The target is an AAA domain-containing protein from Hypocreales.

Target sequence: MAAQFVWINGFPGVGKLTVARALCALLPSAQLIDNHSLIDQVSLPRTHASYNAERARIRDAAYSSAVYPRDDDDDDDDDDDDAQLARVVIFTDFFTAGTTGTEWAWAHHAAAARAGRPFLPVYLTCERGENLRRVVRPERGAAGSSKLTDAALVESFMDDSQIYRFPGLGVEIDTTAREPEETARLILDAMRAQVEESRA

Starting minibinder sequence: GPFDPLVDYIIDVLENGKKPALDFVVKFLKSFLGNNKDAIKDAKKLKDGNLSPEEREKLVKKAIKAIEKFRKEMEKEDDDGYDDYD

This is the structural model for those sequences.
Amino acid sequence: MAAQFVWINGFPGVGKLTVARALCALLPSAQLIDNHSLIDQVSLPRTHASYNAERARIRDAAYSSAVYPRDDDDDDDDDDDDAQLARVVIFTDFFTAGTTGTEWAWAHHAAAARAGRPFLPVYLTCERGENLRRVVRPERGAAGSSKLTDAALVESFMDDSQIYRFPGLGVEIDTTAREPEETARLILDAMRAQVEESRA
Amino acid sequence: GPFDPLVDYIIDVLENGKKPALDFVVKFLKSFLGNNKDAIKDAKKLKDGNLSPEEREKLVKKAIKAIEKFRKEMEKEDDDGYDDYD
Repeated sequence: MAAQFVWINGFPGVGKLTVARALCALLPSAQLIDNHSLIDQVSLPRTHASYNAERARIRDAAYSSAVYPRDDDDDDDDDDDDAQLARVVIFTDFFTAGTTGTEWAWAHHAAAARAGRPFLPVYLTCERGENLRRVVRPERGAAGSSKLTDAALVESFMDDSQIYRFPGLGVEIDTTAREPEETARLILDAMRAQVEESRA
Repeated sequence: GPFDPLVDYIIDVLENGKKPALDFVVKFLKSFLGNNKDAIKDAKKLKDGNLSPEEREKLVKKAIKAIEKFRKEMEKEDDDGYDDYD
């Protein structure tokens, strides 16, 4: 049975990476695909006509390396039980409810379905004021971070958009007054509940 | 448009897919073409039905037409492009 595909979606500054790392501490074999690790591979400027095509190519390579069963030979030589499918896969994103964000969310869902992985969306939320304070915290922009630290820009995203949410699927967790470790335990509880429901 | 890779996958599943993949297609249709009861019903028949090869080919062609219409509708939508920030 393939391990879950956990998708953590939320505005910049909500704490997606910190929560994902705390979840990895609870799941030692989990593989984390952080949104910045994919975006940082794109050498094209955001305004380039091929920018989103290049993002998609990089995402698809990440699916091949982390989500799908590994098939590096032309035949099944030993064992079709790929160790990759036994690992929980965690993706973090800021995908909005616009056309592109919706397509990208469904690309995750389709990738999980192709791999036979249960798909668990996790929607992290935070009160507006606290989220904006987190965006500008000095440690967030430290050490060459490519993370967005412009509070006015994040505020405009909040005014203009909502994160994408699958109807009737996933869990929403308010992070305003929660430590990342508590949020990670709530995600783990949701993962366990999802498995229990599929057995019923 | 941005849905082209997903649409290509769905068409492949309609033509060649097994039950688990067809179940994903049914879920997709419910989310995006929920008002198209015939498309959902046809996809369920492709998933669970006992169809002759001729019946299957007919339903696949009909389902693909519904999916291509969806693709064309999504090409009309405007998108501000915020999805690559974190």

Every structure here was computed, and every binding outcome was inferred from those models rather than measured.

The first mutant of the binder was Leu6→Tyr/Asp83→Ala/Asp86→Glu. Leu6, in helix 1, had rested against target Trp106. In the binder's C-terminal tail, Asp83 had hydrogen-bonded to target Arg55, Thr96 and Gly101, while Asp86 had formed salt bridges with target Lys16 and Lys147. Predicted binding was reduced, so the starting design remained the template, the best design so far and the basis for the next mutant. The mutant could not be placed reliably on the target. Alanine cannot make aspartate's side-chain hydrogen bonds, which may have mattered, but the three effects could not be separated.

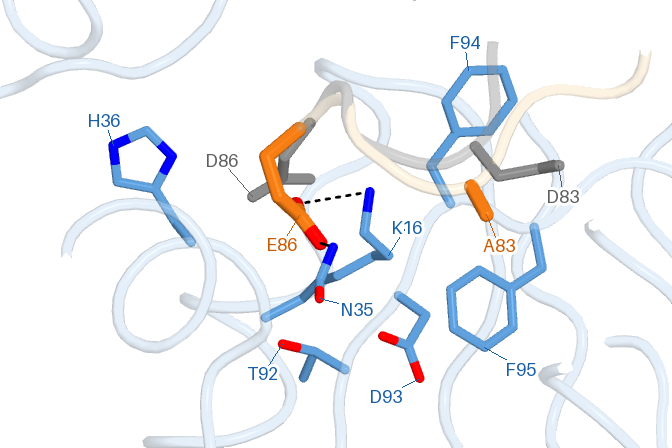
Asp86→Glu and Asp83→Ala, with old side chains in gray, new ones in orange, and target residues including Lys16, Asn35 and Phe95 in blue. Throughout, dashed lines are the polar contacts of just the one model drawn; a bond that most other predictions lack is treated as absent in the text.

Phe3→Lys changed a residue in the binder's N-terminal loop that had lain against target Glu103. The mutation was predicted to be damaging. No dependable pose emerged, so the contacts offered no explanation. A lysine beside a glutamate looks attractive on paper, but the ring may have supplied broad nonpolar packing that a flexible, charged chain could not replace.

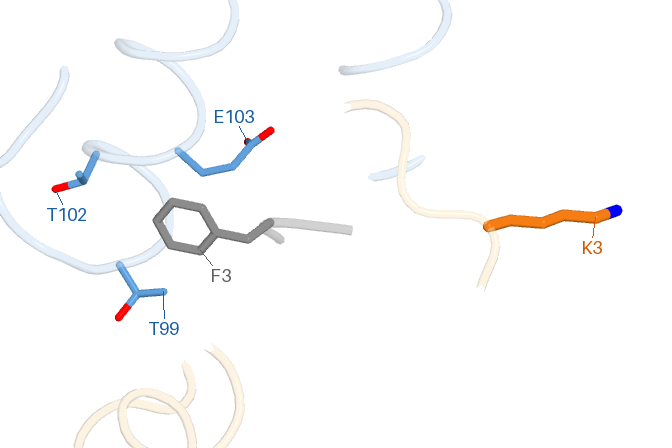
Phe3→Lys, with the mutant laid onto the template's pose, near target Thr99, Thr102 and Glu103.

In Tyr9→Phe/Asp79→Lys, the helix 1 tyrosine had packed against target Ala110 and Arg114, and the tail aspartate had hydrogen-bonded to target Thr100. Predicted binding was improved, and this mutant became the template. Phe9 kept both contacts and added target Ala113. Lys79 only grazed target Thr100, against which binder Asp83 now packed. Removing the hydroxyl plausibly suited the nonpolar alanine patch, although either mutation could have produced the gain.

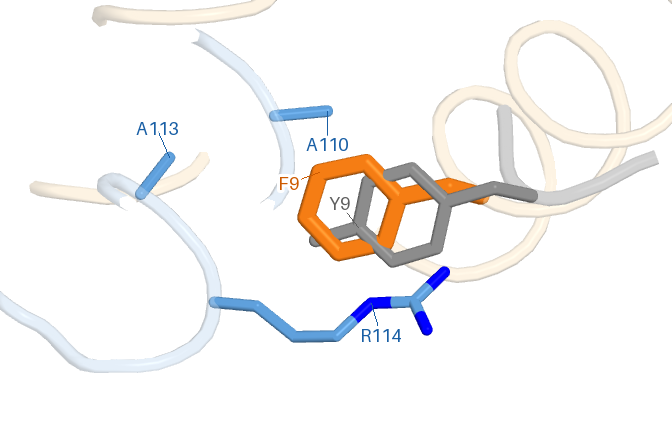
Tyr9→Phe beside target Ala110, Ala113 and Arg114.

Phe32→Gln put an amide in helix 2, where the ring had leaned on target Thr102 and Trp106. This reduced predicted binding. Gln32 made only glancing contact with those residues and target Tyr164, and the binder's tail lost packing against target Thr100 and His36. A polar side chain was probably a poor cover for the tryptophan's largely nonpolar surface.

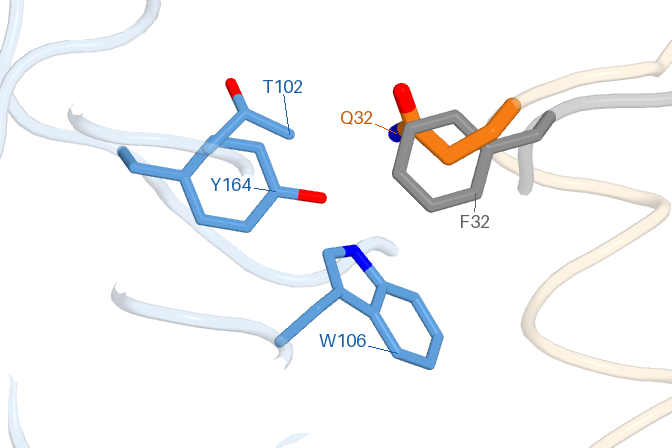
Phe32→Gln with target Thr102, Trp106 and Tyr164.

Phe32→Ile/Asp83→Tyr changed the same phenylalanine along with the tail aspartate that had packed against target Phe95 and Thr100 and hydrogen-bonded to target Thr96 and Gly101. The pair was predicted to be damaging. Ile32 touched target Trp106 but no longer Thr102. Tyr83 reached target Asn52 and Trp104, hydrogen-bonding to the former, yet gave up the bonds to Thr96 and Gly101. The larger ring may not have repaid that loss, though the shorter reach of isoleucine could also have contributed.

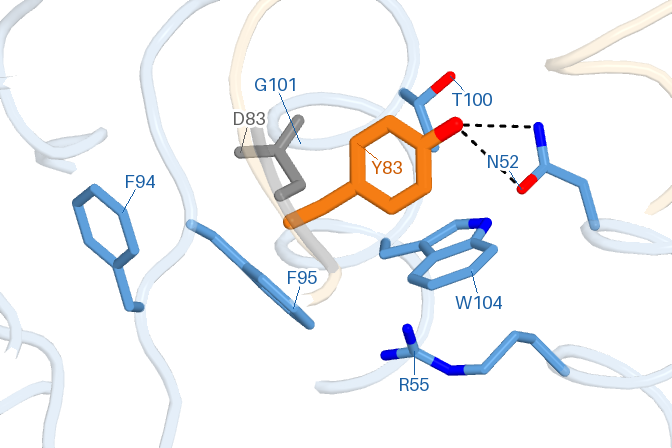
Asp83→Tyr among target residues including Asn52, Phe95, Thr100 and Trp104.

Ser31→Gly removed a small helix 2 side chain that had sat against target Trp106. Predicted binding was greatly reduced, and the model found no convincing placement for the binder. Glycine has no side chain to pack and is unusually flexible, so it may have both removed a contact and loosened the helix that presented binder Phe24, Phe28 and Phe32 to the same tryptophan.

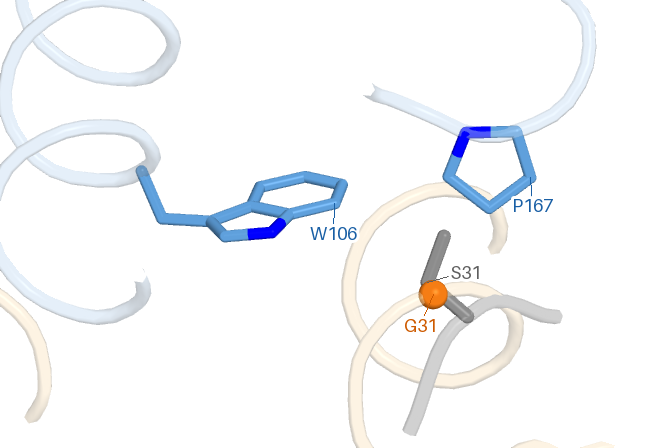
Ser31→Gly next to target Trp106 and Pro167.

Leu6→Gly/Phe32→Tyr/Glu77→Asp involved both helices and the tail. Leu6 had contacted target Trp106, Phe32 had contacted target Thr102 and Trp106, and Glu77 had just brushed target Thr99. The combination was predicted to be severely damaging. Without a trustworthy pose, no new contacts could be read. Replacing a helical leucine with glycine was a plausible cause, since it sacrifices both packing and helix stability, but that mutation was not tested alone.

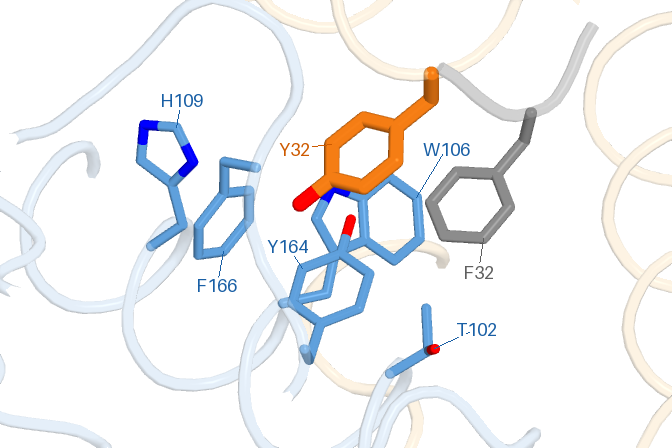
Phe32→Tyr with target residues including Thr102, Trp106 and Tyr164.

Glu77→Pro replaced only the tail glutamate, with its faint contact to target Thr99. Predicted binding was reduced. Pro77 had no consistent partner on the target, and although binder Asp84 gained a salt bridge to target Arg55, binder Asp83 lost its packing against target Thr100. Proline restricts the backbone and may have altered how the tail approached its site.

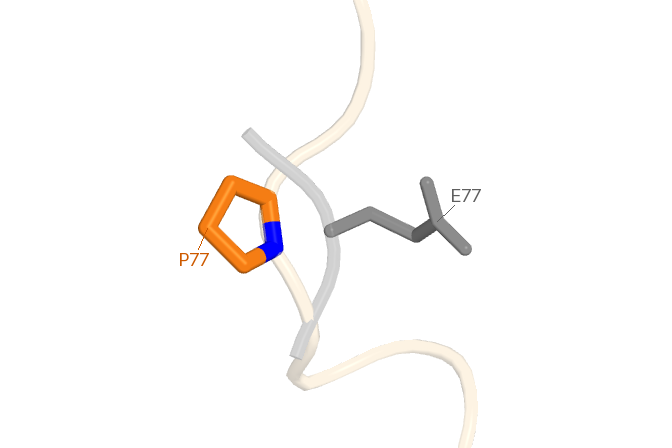
Glu77→Pro, with the old binder laid onto the new pose and no target residue near enough to draw.

Lys27→Gln removed a positive charge from helix 2, where the lysine had only skimmed target Trp106 and His109. The mutation was predicted to be highly advantageous and was carried into the template. Gln27 packed against target His109, while the tail lost packing against target Thr100 and His36. A neutral amide may have been easier than a charge to accommodate beside these aromatic rings, but the modest contact changes did not explain so large a gain.

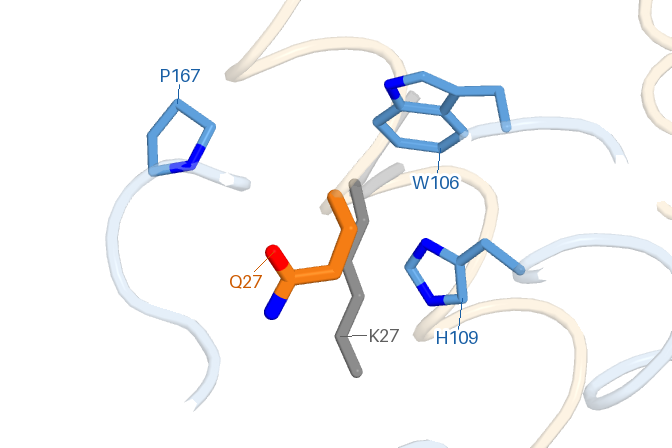
Lys27→Gln near target Trp106, His109 and Pro167.

Tyr82→Ile altered a tail residue that, in this template, made only light contact with target Asn52, Phe94, Thr96 and Thr100. Predicted binding was improved, and the isoleucine was kept. Ile82 settled against target Phe94, Thr96 and Phe157. A compact hydrophobic side chain apparently fitted this mostly nonpolar spot better than a long ring with a polar tip.

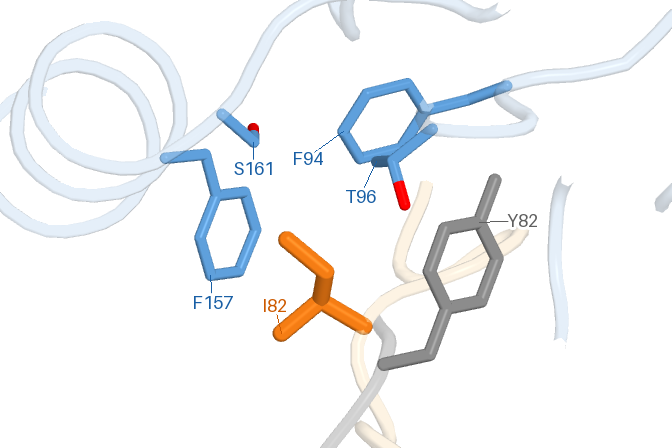
Tyr82→Ile, with the old binder laid onto the new pose, beside target Phe94, Thr96, Phe157 and Ser161.

Pro5→Lys/Ser31→Ala/Phe32→Met changed both helices. Pro5 had lacked any lasting target contact, Ser31 had touched target Trp106, and Phe32 had touched target Thr102 and Trp106. Together the mutations were predicted to be advantageous, and all three entered the template. Lys5 formed a salt bridge with target Asp60, Ala31 packed against target Trp106 and Pro167, and Met32 kept both of the phenylalanine's partners. The new charge pair, alanine's preference for helices and methionine's adaptable nonpolar chain were all plausible contributors, and none could be credited alone.

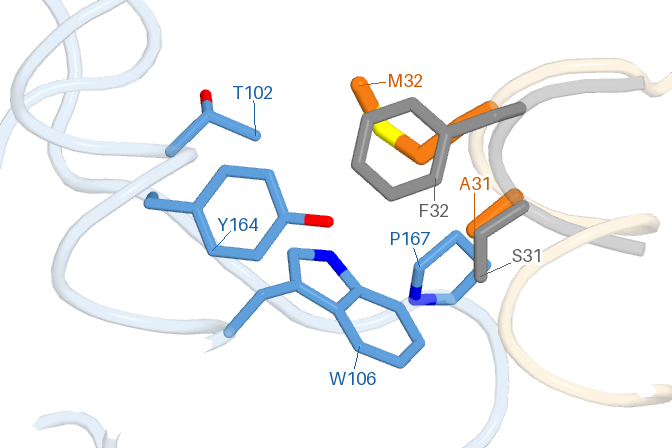
Phe32→Met and Ser31→Ala with target Thr102, Trp106, Tyr164 and Pro167.

Asp78→Pro replaced a tail residue that had only marginal contact with target Thr99. Predicted binding was sharply reduced. Pro78 found no stable partner, and binder Glu77 lost the packing it had by then made against target Thr99. At the other end of the binder, Phe3 lost its contact with target Thr102 and its backbone hydrogen bond to target Glu103, while Pro2 moved against target Glu103 and Trp104. As at position 77, proline may have forced an unsuitable backbone shape on the stretch linking the helices to the tail's tip.

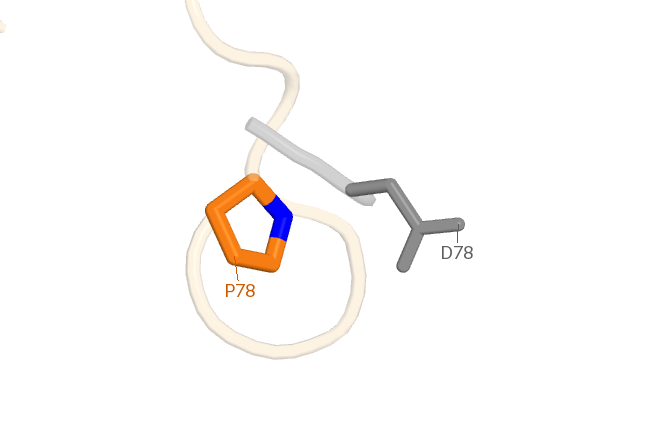
Asp78→Pro, with no target residue close enough to be shown.

Leu6→Val shortened the helix 1 side chain that had rested on target Trp106. The change was predicted to be damaging. Val6 still touched that tryptophan and added target Ala107, but binder Phe3 and Met32 both lost target Thr102, and binder Glu77 lost target Thr99. The shorter, β-branched residue, which is also less suited to helices, may have shifted how the binder sat.

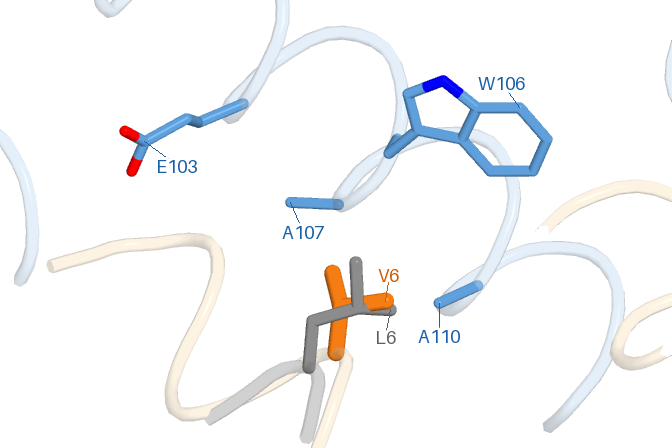
Leu6→Val beside target Glu103, Trp106, Ala107 and Ala110.

Phe3→Met/Asp86→Asn changed both ends of the binder. Phe3 had contacted target Thr102 and Glu103. Asp86 had formed salt bridges with target Lys16 and Arg140, within a hydrogen-bond network that included target Asn35, His36 and Leu148. Predicted binding was strongly reduced. Met3 kept only the packing against target Glu103, and Asn86 lost the salt bridges and merely brushed target Asn35, His36 and Ile39. Since asparagine is nearly the size of aspartate, the missing charge probably dislodged the tip, although the mutation at position 3 may have shared in the loss.

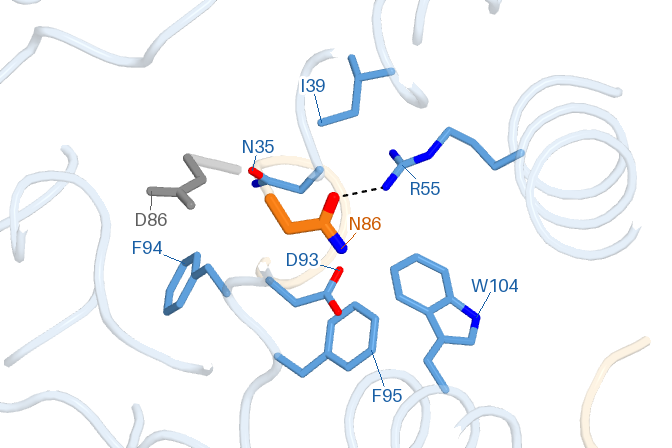
Asp86→Asn, with the old binder laid onto the new pose, among target residues including Asn35, Ile39 and Phe94.

Phe3→Leu/Asp83→Glu/Asp86→Gln changed those same two residues and also Asp83, which had hydrogen-bonded to target Thr96 and Gly101 while nestled against target Phe95, Thr100 and Trp104. This mutant was predicted to be very damaging. Leu3 retained only packing against target Glu103. Glu83 stayed near target Phe95 but lost the bonds to Thr96 and Gly101, and Gln86 hydrogen-bonded to target Lys16 and Arg140 without salt bridges. Binder Asp84 also lost target Asn35 and Ile39. Extra length at 83, lost charge at 86 and the missing ring at 3 could each have played a part.

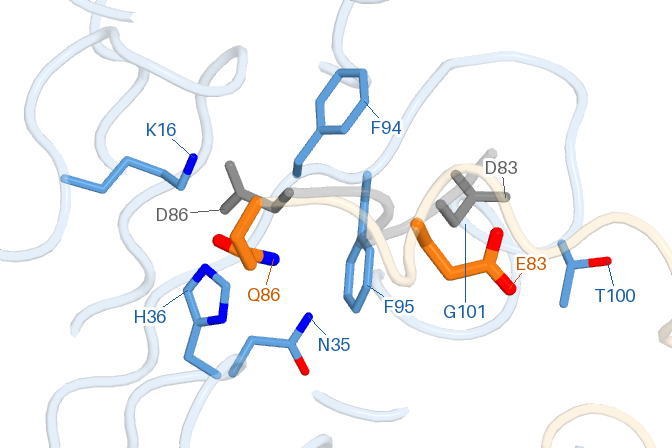
Asp86→Gln and Asp83→Glu with target residues including Lys16, Asn35, His36, Phe95 and Gly101.

Asp83→Ser changed that aspartate alone, in its niche among target Phe95, Thr96, Thr100, Gly101 and Trp104. Predicted binding was reduced. Ser83 preserved the hydrogen bonds to target Thr96 but lost the bond to Gly101 and the surrounding packing. Taken with the alanine, tyrosine and glutamate mutants, this suggested that the niche suited a carboxylate with just the reach of aspartate.

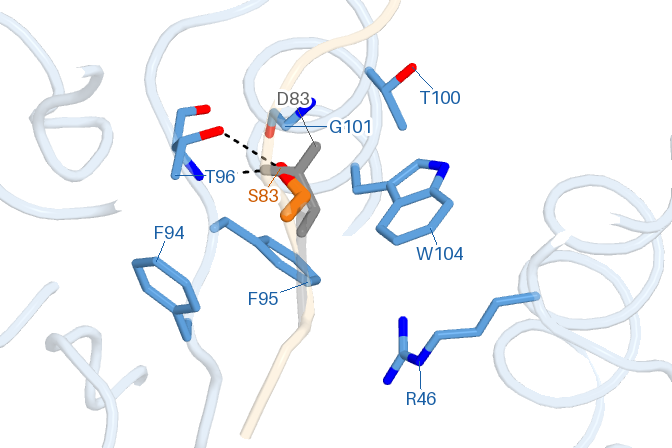
Asp83→Ser among target residues including Phe95, Thr96, Thr100, Gly101 and Trp104.

The best design overall was therefore the template carrying Pro5→Lys/Tyr9→Phe/Lys27→Gln/Ser31→Ala/Phe32→Met/Asp79→Lys/Tyr82→Ile. Its predicted binding was greatly improved over the starting design, and its interface was modelled with confidence.

Final sequence: GPFDKLVDFIIDVLENGKKPALDFVVQFLKAMLGNNKDAIKDAKKLKDGNLSPEEREKLVKKAIKAIEKFRKEMEKEDKDGIDDYD

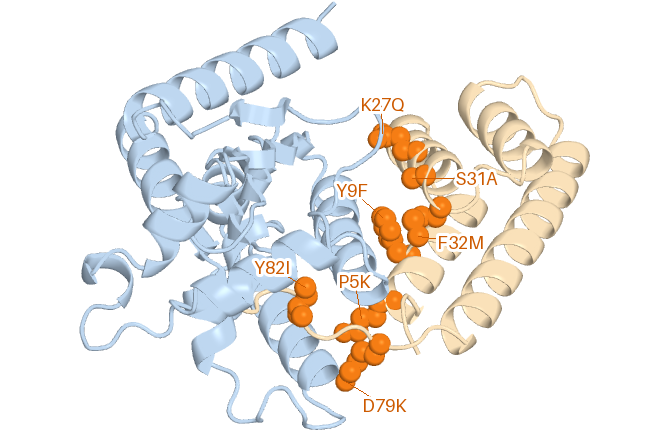
The whole final complex, with the target in pale blue, the binder in pale orange and the side chains that differ from the start as orange spheres.

The predictions favored a binder that engaged two regions of this target. One was the helical surface around target Trp106, covered by the nonpolar binder residues Leu6, Phe24, Phe28, Ala31 and Met32, with Phe3 and Phe9 packed nearby. At its edges, the best design had Lys5 paired with target Asp60 and a neutral glutamine at binder position 27. That glutamine gave the one large predicted gain, although it was not among the final design's firm contacts.

The other region held the binder's tail. Here the predictions favored a compact hydrophobic Ile82 against target Phe157, a short Asp83 bonded to target Thr96 and Gly101, and a negatively charged Asp86 at target Lys16 and Arg140. Binder Asp84 and Tyr85 also made extensive contacts but, like Phe24 and Phe28, were never varied.

Single mutants argued against lysine at binder position 3, valine at 6, glycine at 31, glutamine at 32, proline at 77 or 78, and serine at 83. The combined mutants suggested, less directly, that predicted binding was also best served by keeping glycine out of position 6 and leaving the length and charge of Asp83 and Asp86 as they were.